The starting design is a 116-residue nanobody that sits across strands and loops of the PRC barrel domain of ribosome maturation factor RimM from Clostridium botulinum, using its framework and all three CDRs.

Target sequence: EADTHYVVDLVGCMVYDSDNVELGKIFDVISTPSNDVYWIKEPKQLLIPVLKDIVLDINIDNKKIVIKPVRQW

Starting nanobody: EVQLVESGGGQVETGGSLRLSCQASGSTSSIIIMAWFRQRPGKEREFVATIFISDGSTTYGSSVKGRFTISRDNAKSTVYLQMNSLKPEDTAVYYCYASSTGGESWGQGTQVTVSS

The two are predicted to dock like this:
């Protein structure tokens, strides 16, 4: 998949929502045949579907990922 | 909002099988992912299995792959976890999880106890 970020680069990135609420670091990336899922283990378990309208920005260099606020999914 | 109710837990001997059910209610058409987690005694909740509702794509945690199968019945808004070849280390409270357009939802949990 030419546009897929490597799992090693995603694990450990801090995830924020677009309101700057910190959600936690990516513990692992769960791959399915259709879409990936980001798994945040702490502070609270969260599975983030990797969809264009949910995952808004991925910045590997700054280890920062921005998602839509969970309540708005 | 989505509400989740698990059932099917119980006590079973090593090598046995159980089938868990998770029935969703409320805004079920908005569910994107359903999953099972479990919490073994003294440990944090851990990922077991997940399914994308739209196309049925699945993935499993390494400790259960080949033994557990997640499946869905969209007509009943229900997800199942078929657990085969059960081991004492599978003893845990199993939780149903959903990601929907209203956020994350958790069920109350159902106890699975595997005796040696």
């Amino acid at each position: 998949e030419a546009d897929t970020h490597y799992v090693v680069d995603l694990v450990g990135c801090m995830v924020y929502d677009s309101d700057n609420v910190e959600l936690g670091k990516i513990f692992d990336v769960i791959s399915t045949p259709s879409n990936d899922v980001y798994w945040i283990k702490e502070p609270k378990q969260l599975l983030i579907p990797v969809l264009k309208d949910i995952v808004l920005d991925i910045n590997i260099d700054n280890k920062k990922i921005v998602i839509k606020p969970v309540r708005q999914w | 909002e989505v509400q989740l109710v698990e059932s099917g837990g119980g006590q079973v001997e090593t090598g046995g099988s159980l089938r868990l059910s998770c029935q969703a209610s409320g805004s079920t058409s908005s569910i994107i992912i359903m999953a099972w987690f479990r919490q073994r005694p003294g440990k944090e909740r851990e990922f077991v299995a997940t399914i994308f509702i739209s196309d049925g794509s699945t993935t499993y945690g390494s400790s259960v792959k080949g033994r557990f199968t997640i499946s869905r019945d969209n007509a009943k808004s229900t997800v199942y976890l078929q657990m085969n070849s059960l081991k004492p280390e599978d003893t845990a409270v199993y939780y149903c999880y959903a990601s929907s357009t209203g956020g994350e939802s958790w069920g109350q949990g159902t106890q699975v106890t595997v005796s040696s």

With each chain numbered sequentially, rather than by an antibody scheme, CDR1 lies against target V37, L47 and P49, CDR2 follows target I30 through N35, and CDR3 hydrogen-bonds to the backbone of target L47. Framework residues F37 and F47 cover target W39. All structures are modeled, and every verdict on binding is a prediction drawn from them, not a measurement. Each step mutates the incumbent, the best nanobody so far.

In CDR2, D55 hydrogen-bonds to target S34, T58 grazes the surface, and T59 contacts target I30 and T32 and bonds to the S31 backbone. Does D55->T/T58->I/T59->A enhance binding?

Yes, predicted binding improves greatly, and this variant becomes the incumbent. T55 keeps the hydrogen bond and nestles against target S34, while binder S57 gains packing and a backbone bond there. I58 and A59 touch only lightly. A closer fit around the loop may outweigh the lost contacts, though no single mutation can be credited.

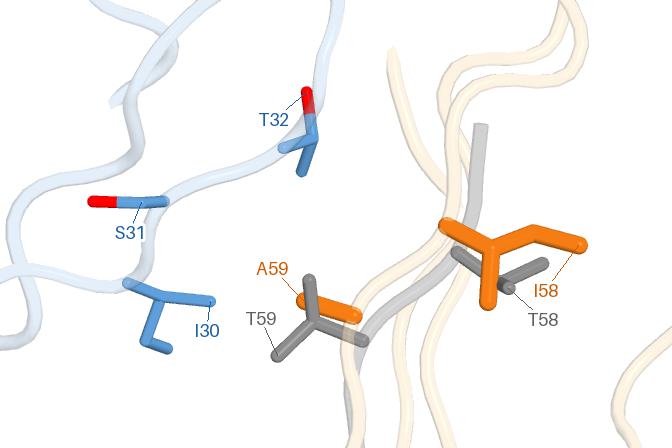
T59->A and T58->I near target I30, S31 and T32, with old side chains gray, new ones orange and target residues blue. Throughout, dashed lines are the polar contacts of just the one model drawn; the discussion ignores those that don't recur across predictions.

In CDR3, S99 bonds to the target L47 backbone and touches W73. Relative to the incumbent, is S99->L a tighter or a looser binder?

Much looser, by prediction. Leucine reaches target L46, V70 and W73, but the bond disappears and CDR1 loses contacts with target V37 and P49. A small hydroxyl probably suits this strand better than added bulk.

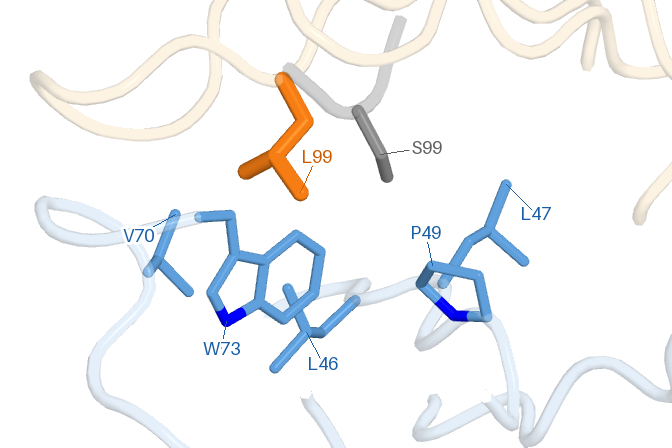
S99->L beside target L46, L47, V70 and W73.

Binder S57 bonds to the side chain and backbone of target S34, while binder I58 and S100 only skim the surface. Might S57->F/I58->L/S100->Y bind more poorly?

Yes, much poorer binding is expected. F57 rests on target P33 and S34, but neither it nor binder T55 hydrogen-bonds to S34. L58 and Y100 remain peripheral, so the lost polar contacts are a plausible cause.

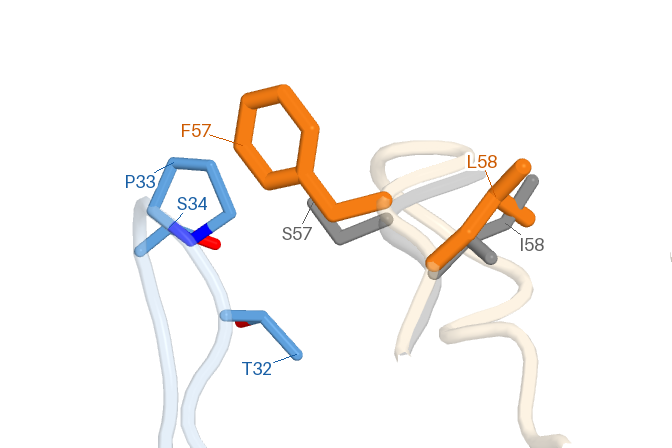
S57->F and I58->L near target T32, P33 and S34.

Binder Y97 lies against target L47 and bonds to its backbone; binder S100 brushes target W73, and T101 leans on it. Does Y97->V/S100->A/T101->D enhance binding?

No, it reduces predicted binding. All three replacements make only glancing contact. Binder E104 gains bonds to target Q45 and the L47 backbone, apparently too little compensation.

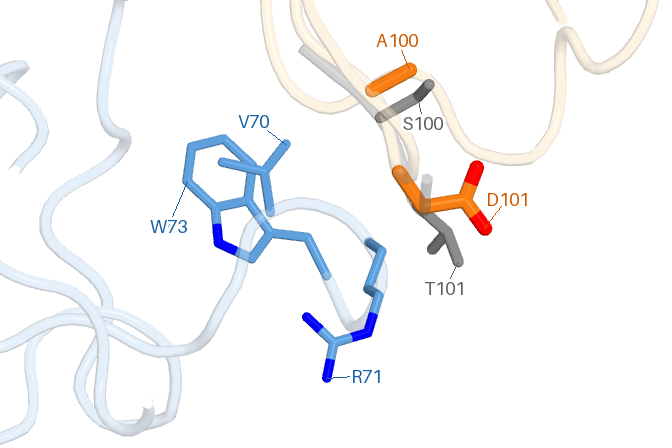
T101->D and S100->A near target V70, R71 and W73.

In CDR2, F52 nestles among target T32, N35, V37 and P49. Binder I58 is peripheral, and S99 bonds to target L47. Is F52->E/I58->T/S99->L tighter or looser than the incumbent?

Far looser in the model. E52 bonds to target N35 but gives up the ring's packing, and L99 again lacks the backbone bond. A charge likely suits this partly hydrophobic patch poorly, although S99->L is already costly alone.

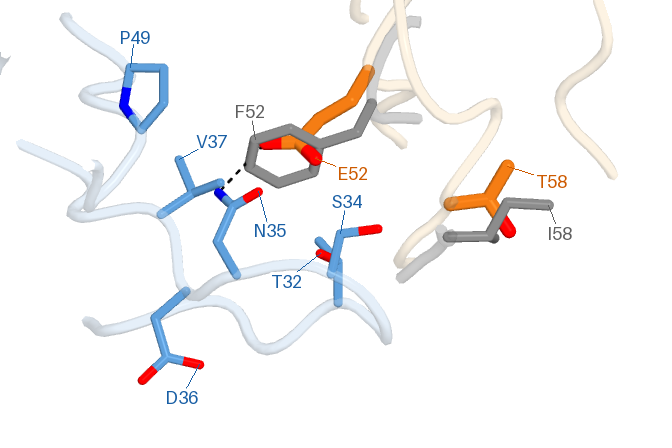
F52->E and I58->T with target T32, N35, V37 and P49.

Might F52->M, which replaces only that ring among target T32, N35, V37 and P49, bind more poorly?

Yes, poorer binding is expected. Methionine retains target N35 and V37 but loses T32 and P49. Hydrophobicity alone seems insufficient without the ring's broad face.

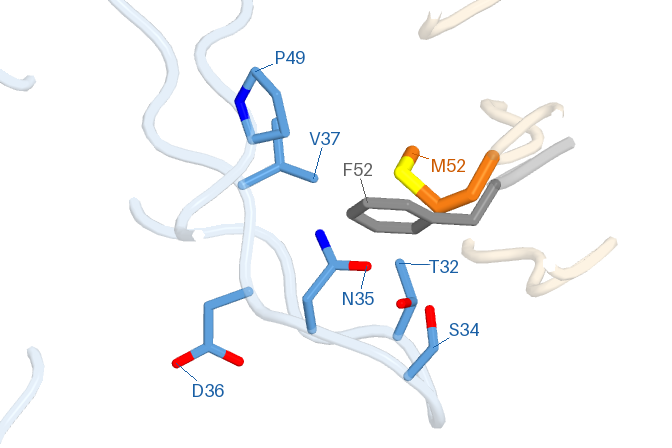
F52->M among target T32, N35, V37 and P49.

Binder I33 contacts target V37, L47 and P49, binder F52 covers the adjoining patch, and binder E104 meets target L46. Does I33->S/F52->Q/E104->Q enhance binding?

No, predicted binding falls sharply. The model cannot place this variant reliably, so its contacts are unknown. Making two hydrophobic residues polar may undermine their shared patch.

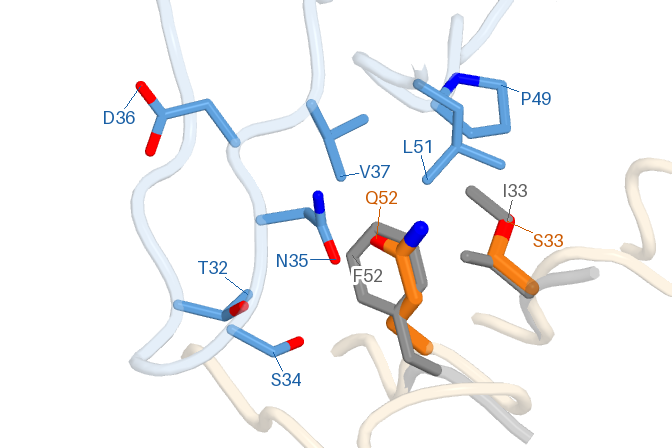
F52->Q and I33->S laid onto the earlier design's pose, near target V37, P49 and L51.

Is F52->Q alone, at the ring's site against target T32, N35, V37 and P49, a tighter or a looser binder?

Much looser, the model predicts. Glutamine hydrogen-bonds to target T32 and N35, but the packing is gone. Polar groups must shed water to make such bonds, which probably leaves little gain to offset the missing ring.

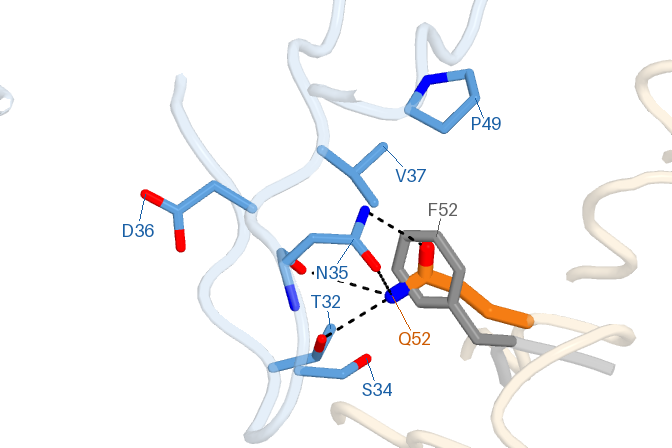
F52->Q beside target T32, N35, V37 and P49.

In CDR3, Y97 holds target L47, S100 grazes target V70 and W73, and T101 rests on the latter. Might Y97->K/S100->M/T101->N bind more poorly?

Yes, it should bind far more poorly. N101 still meets target W73 and M100 stays marginal, but K97 hardly engages the strand, and binder S99 also loses its bond. Releasing the target L47 backbone is the likely cost.

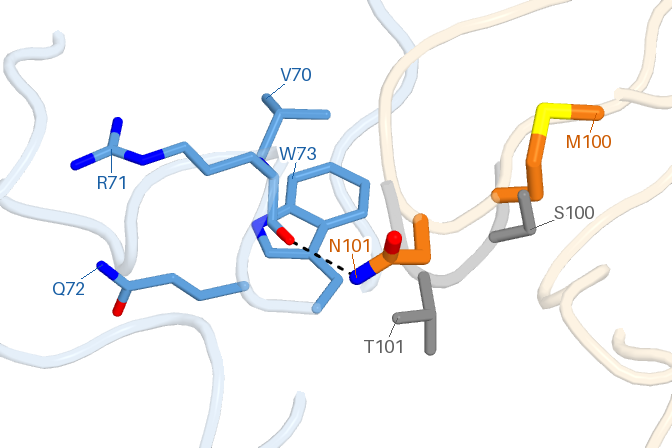
T101->N and S100->M near target V70 through W73.

G103 in CDR3 only brushes target V70. Does G103->M enhance binding?

No, it lowers predicted binding. Methionine makes the same faint contact, so the contacts do not explain the decline. The loop may need glycine's flexibility.

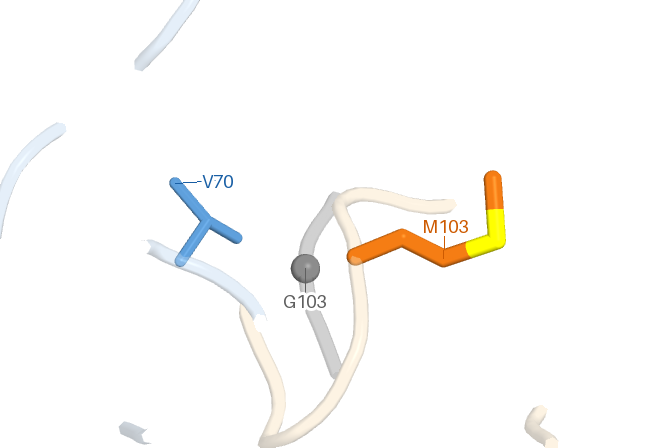
G103->M near target V70.

Binder Y97 provides both packing and a backbone bond at target L47. Is Y97->H tighter or looser than the incumbent?

Far looser, as computed. Histidine keeps the packing without the bond, and binder R45 loses its backbone bond to target Q45. This single mutation suggests that the reach of tyrosine's hydroxyl matters.

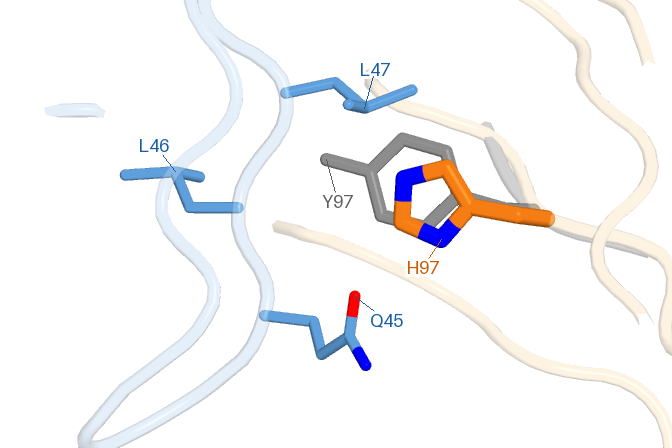
Y97->H beside target Q45, L46 and L47.

Binder F52 covers the patch around target V37, while binder S57 and Y97 bond to target S34 and L47, respectively. Might F52->M/S57->T/Y97->N bind more poorly?

Yes, a large loss is expected. M52 covers less of the patch, T57 bonds to target S34 without holding its backbone, and N97 trades target L47 for Q45. Several anchors seem to weaken together.

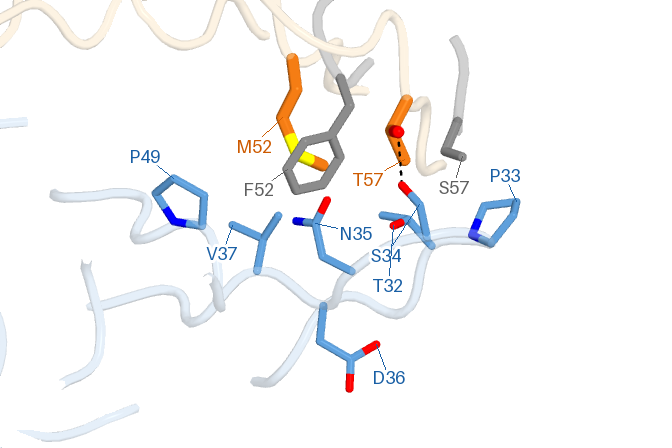
F52->M and S57->T near target T32, S34, N35 and P49.

Binder F52 sits on target V37 and P49, binder S99 bonds to target L47, and binder T101 touches target W73. Does F52->E/S99->L/T101->S enhance binding?

No, modeled binding is greatly reduced. S101 gains packing and a backbone-to-backbone bond with target R71. These apparently cannot repay the packing lost by E52 and the bond lost by L99.

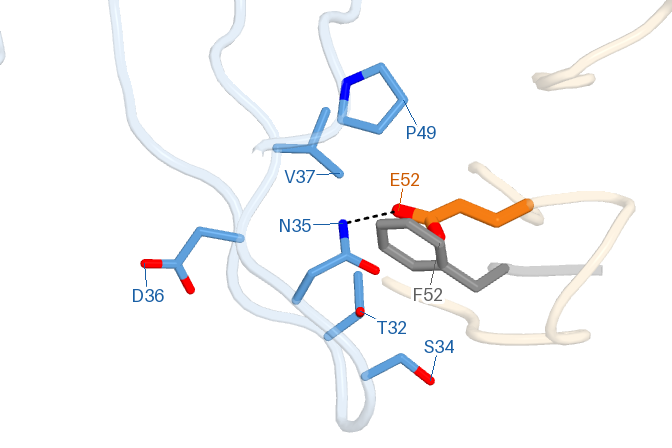
F52->E among target T32, N35, V37 and P49.

Binder I32 touches target P49, binder Y97 holds target L47, and binder G102 skims target V70, R71 and W73. Is I32->D/Y97->I/G102->S a tighter or a looser binder?

Much looser, by prediction. D32 still meets the proline, but I97 leaves target L47 and S102 finds no lasting contact. Losing tyrosine fits the earlier declines, and a charge beside the proline may add to the cost.

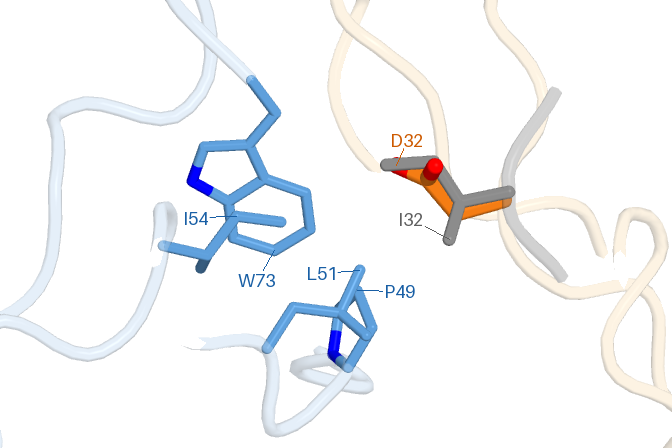
I32->D near target P49, L51, I54 and W73.

T55 in CDR2 rests against target S34 and hydrogen-bonds to it. Might T55->W bind more poorly?

No, predicted binding is similar, and the incumbent keeps T55. Tryptophan bonds to target S34 and N35 and reaches L51, but binder positions 55 and 57 lose their packing against target S34. Gains and losses appear to cancel.

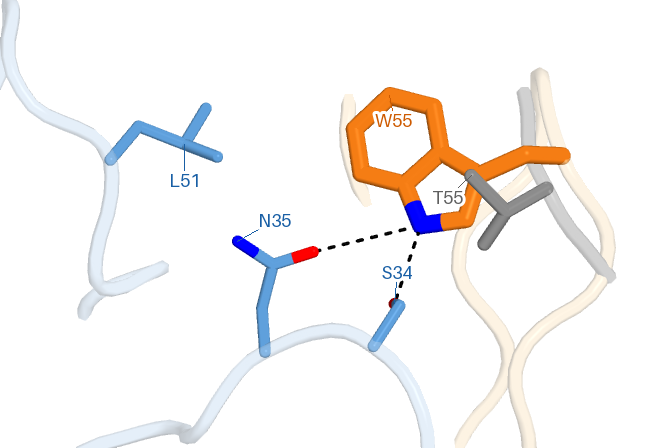
T55->W beside target S34, N35 and L51.

Binder F52 contacts target T32, N35, V37 and P49. Does F52->Y enhance binding?

Yes, it enhances predicted binding, and Y52 joins the incumbent. Tyrosine preserves those contacts, adds target L51, and hydrogen-bonds to the backbones of target D36 and V50. Unlike glutamine, it adds bonds while keeping the ring, which likely explains the gain.

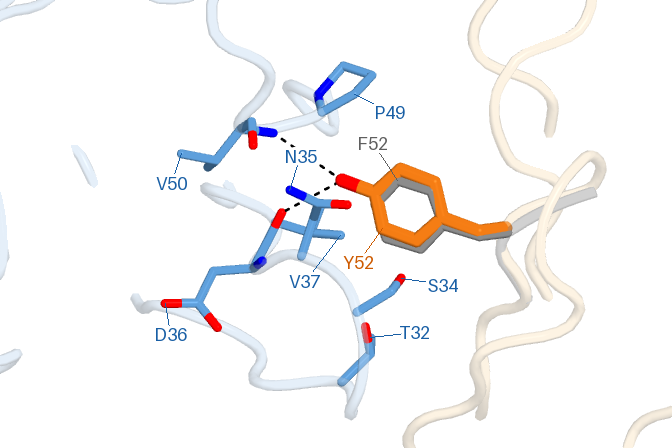
F52->Y among target D36, V37, P49 and V50.

In this incumbent, S99 still bonds to the target L47 backbone. Is S99->W tighter or looser?

Looser, the model predicts. Tryptophan meets target I48, P49 and V70 but forfeits the bond. Binder I32 and T101 lose their packing against target W73, and binder G102 loses a backbone bond to target V70. As with leucine, bulk seems to disturb neighboring contacts.

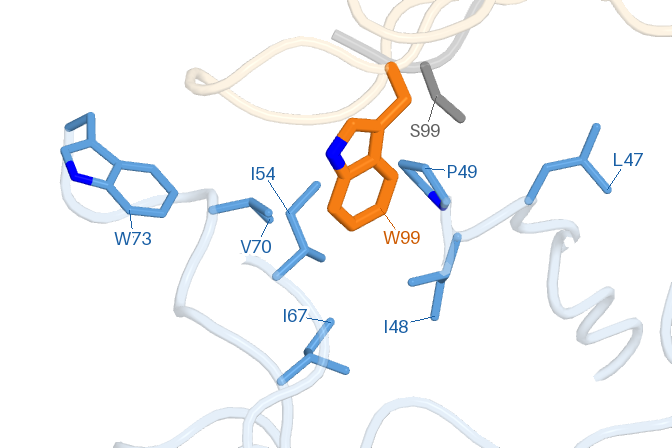
S99->W near target L47, I48, P49, V70 and W73.

Binder Y52 spans the patch around target V37 and bonds to the target D36 and V50 backbones. Might Y52->H bind more poorly?

Yes, much poorer binding is expected. Histidine retains only target T32 and V37 and makes neither bond. Its smaller, more polar ring probably cannot bridge the site.

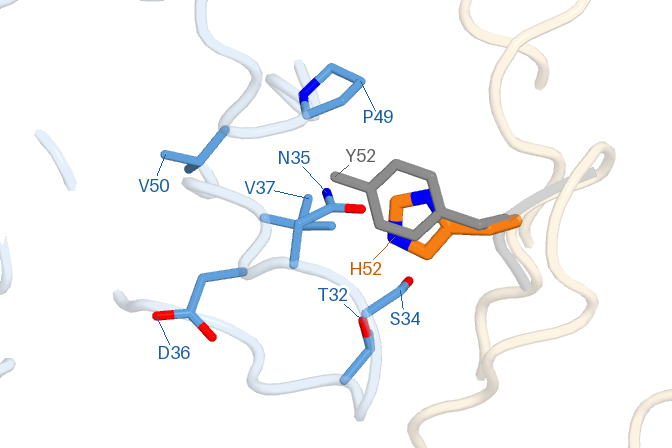
Y52->H among target T32, D36, V37 and V50.

The best design overall carries F52->Y/D55->T/T58->I/T59->A. It is predicted to bind far better than the start, with a confidently modeled interface.

Final nanobody: EVQLVESGGGQVETGGSLRLSCQASGSTSSIIIMAWFRQRPGKEREFVATIYISTGSIAYGSSVKGRFTISRDNAKSTVYLQMNSLKPEDTAVYYCYASSTGGESWGQGTQVTVSS

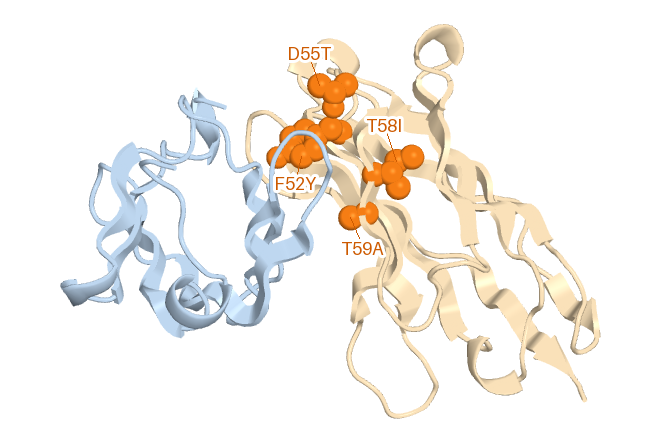
The final complex, with the target pale blue, the binder pale orange and side chains that differ from the start as orange spheres.

Against this target, the predictions favor side chains that combine packing with hydrogen bonds to the backbone. Tyrosine at binder position 52 covers target V37 and P49 while reaching D36 and V50, and tyrosine at binder position 97 holds target L47. Small serines at binder positions 57 and 99 suit target S34 and L47, respectively. Binder T55, I58 and A59 are favored as a group, with tryptophan tolerated at 55. Hydrophobic binder residues I32, I33, F37 and F47 supply surrounding contacts, though none is tested alone.

The predictions disfavor smaller or charged replacements at binder positions 52 and 97, bulk at 99 and possibly 57, and methionine in place of G103. Extra contacts elsewhere seldom make up for losing one of the tyrosine or serine anchors.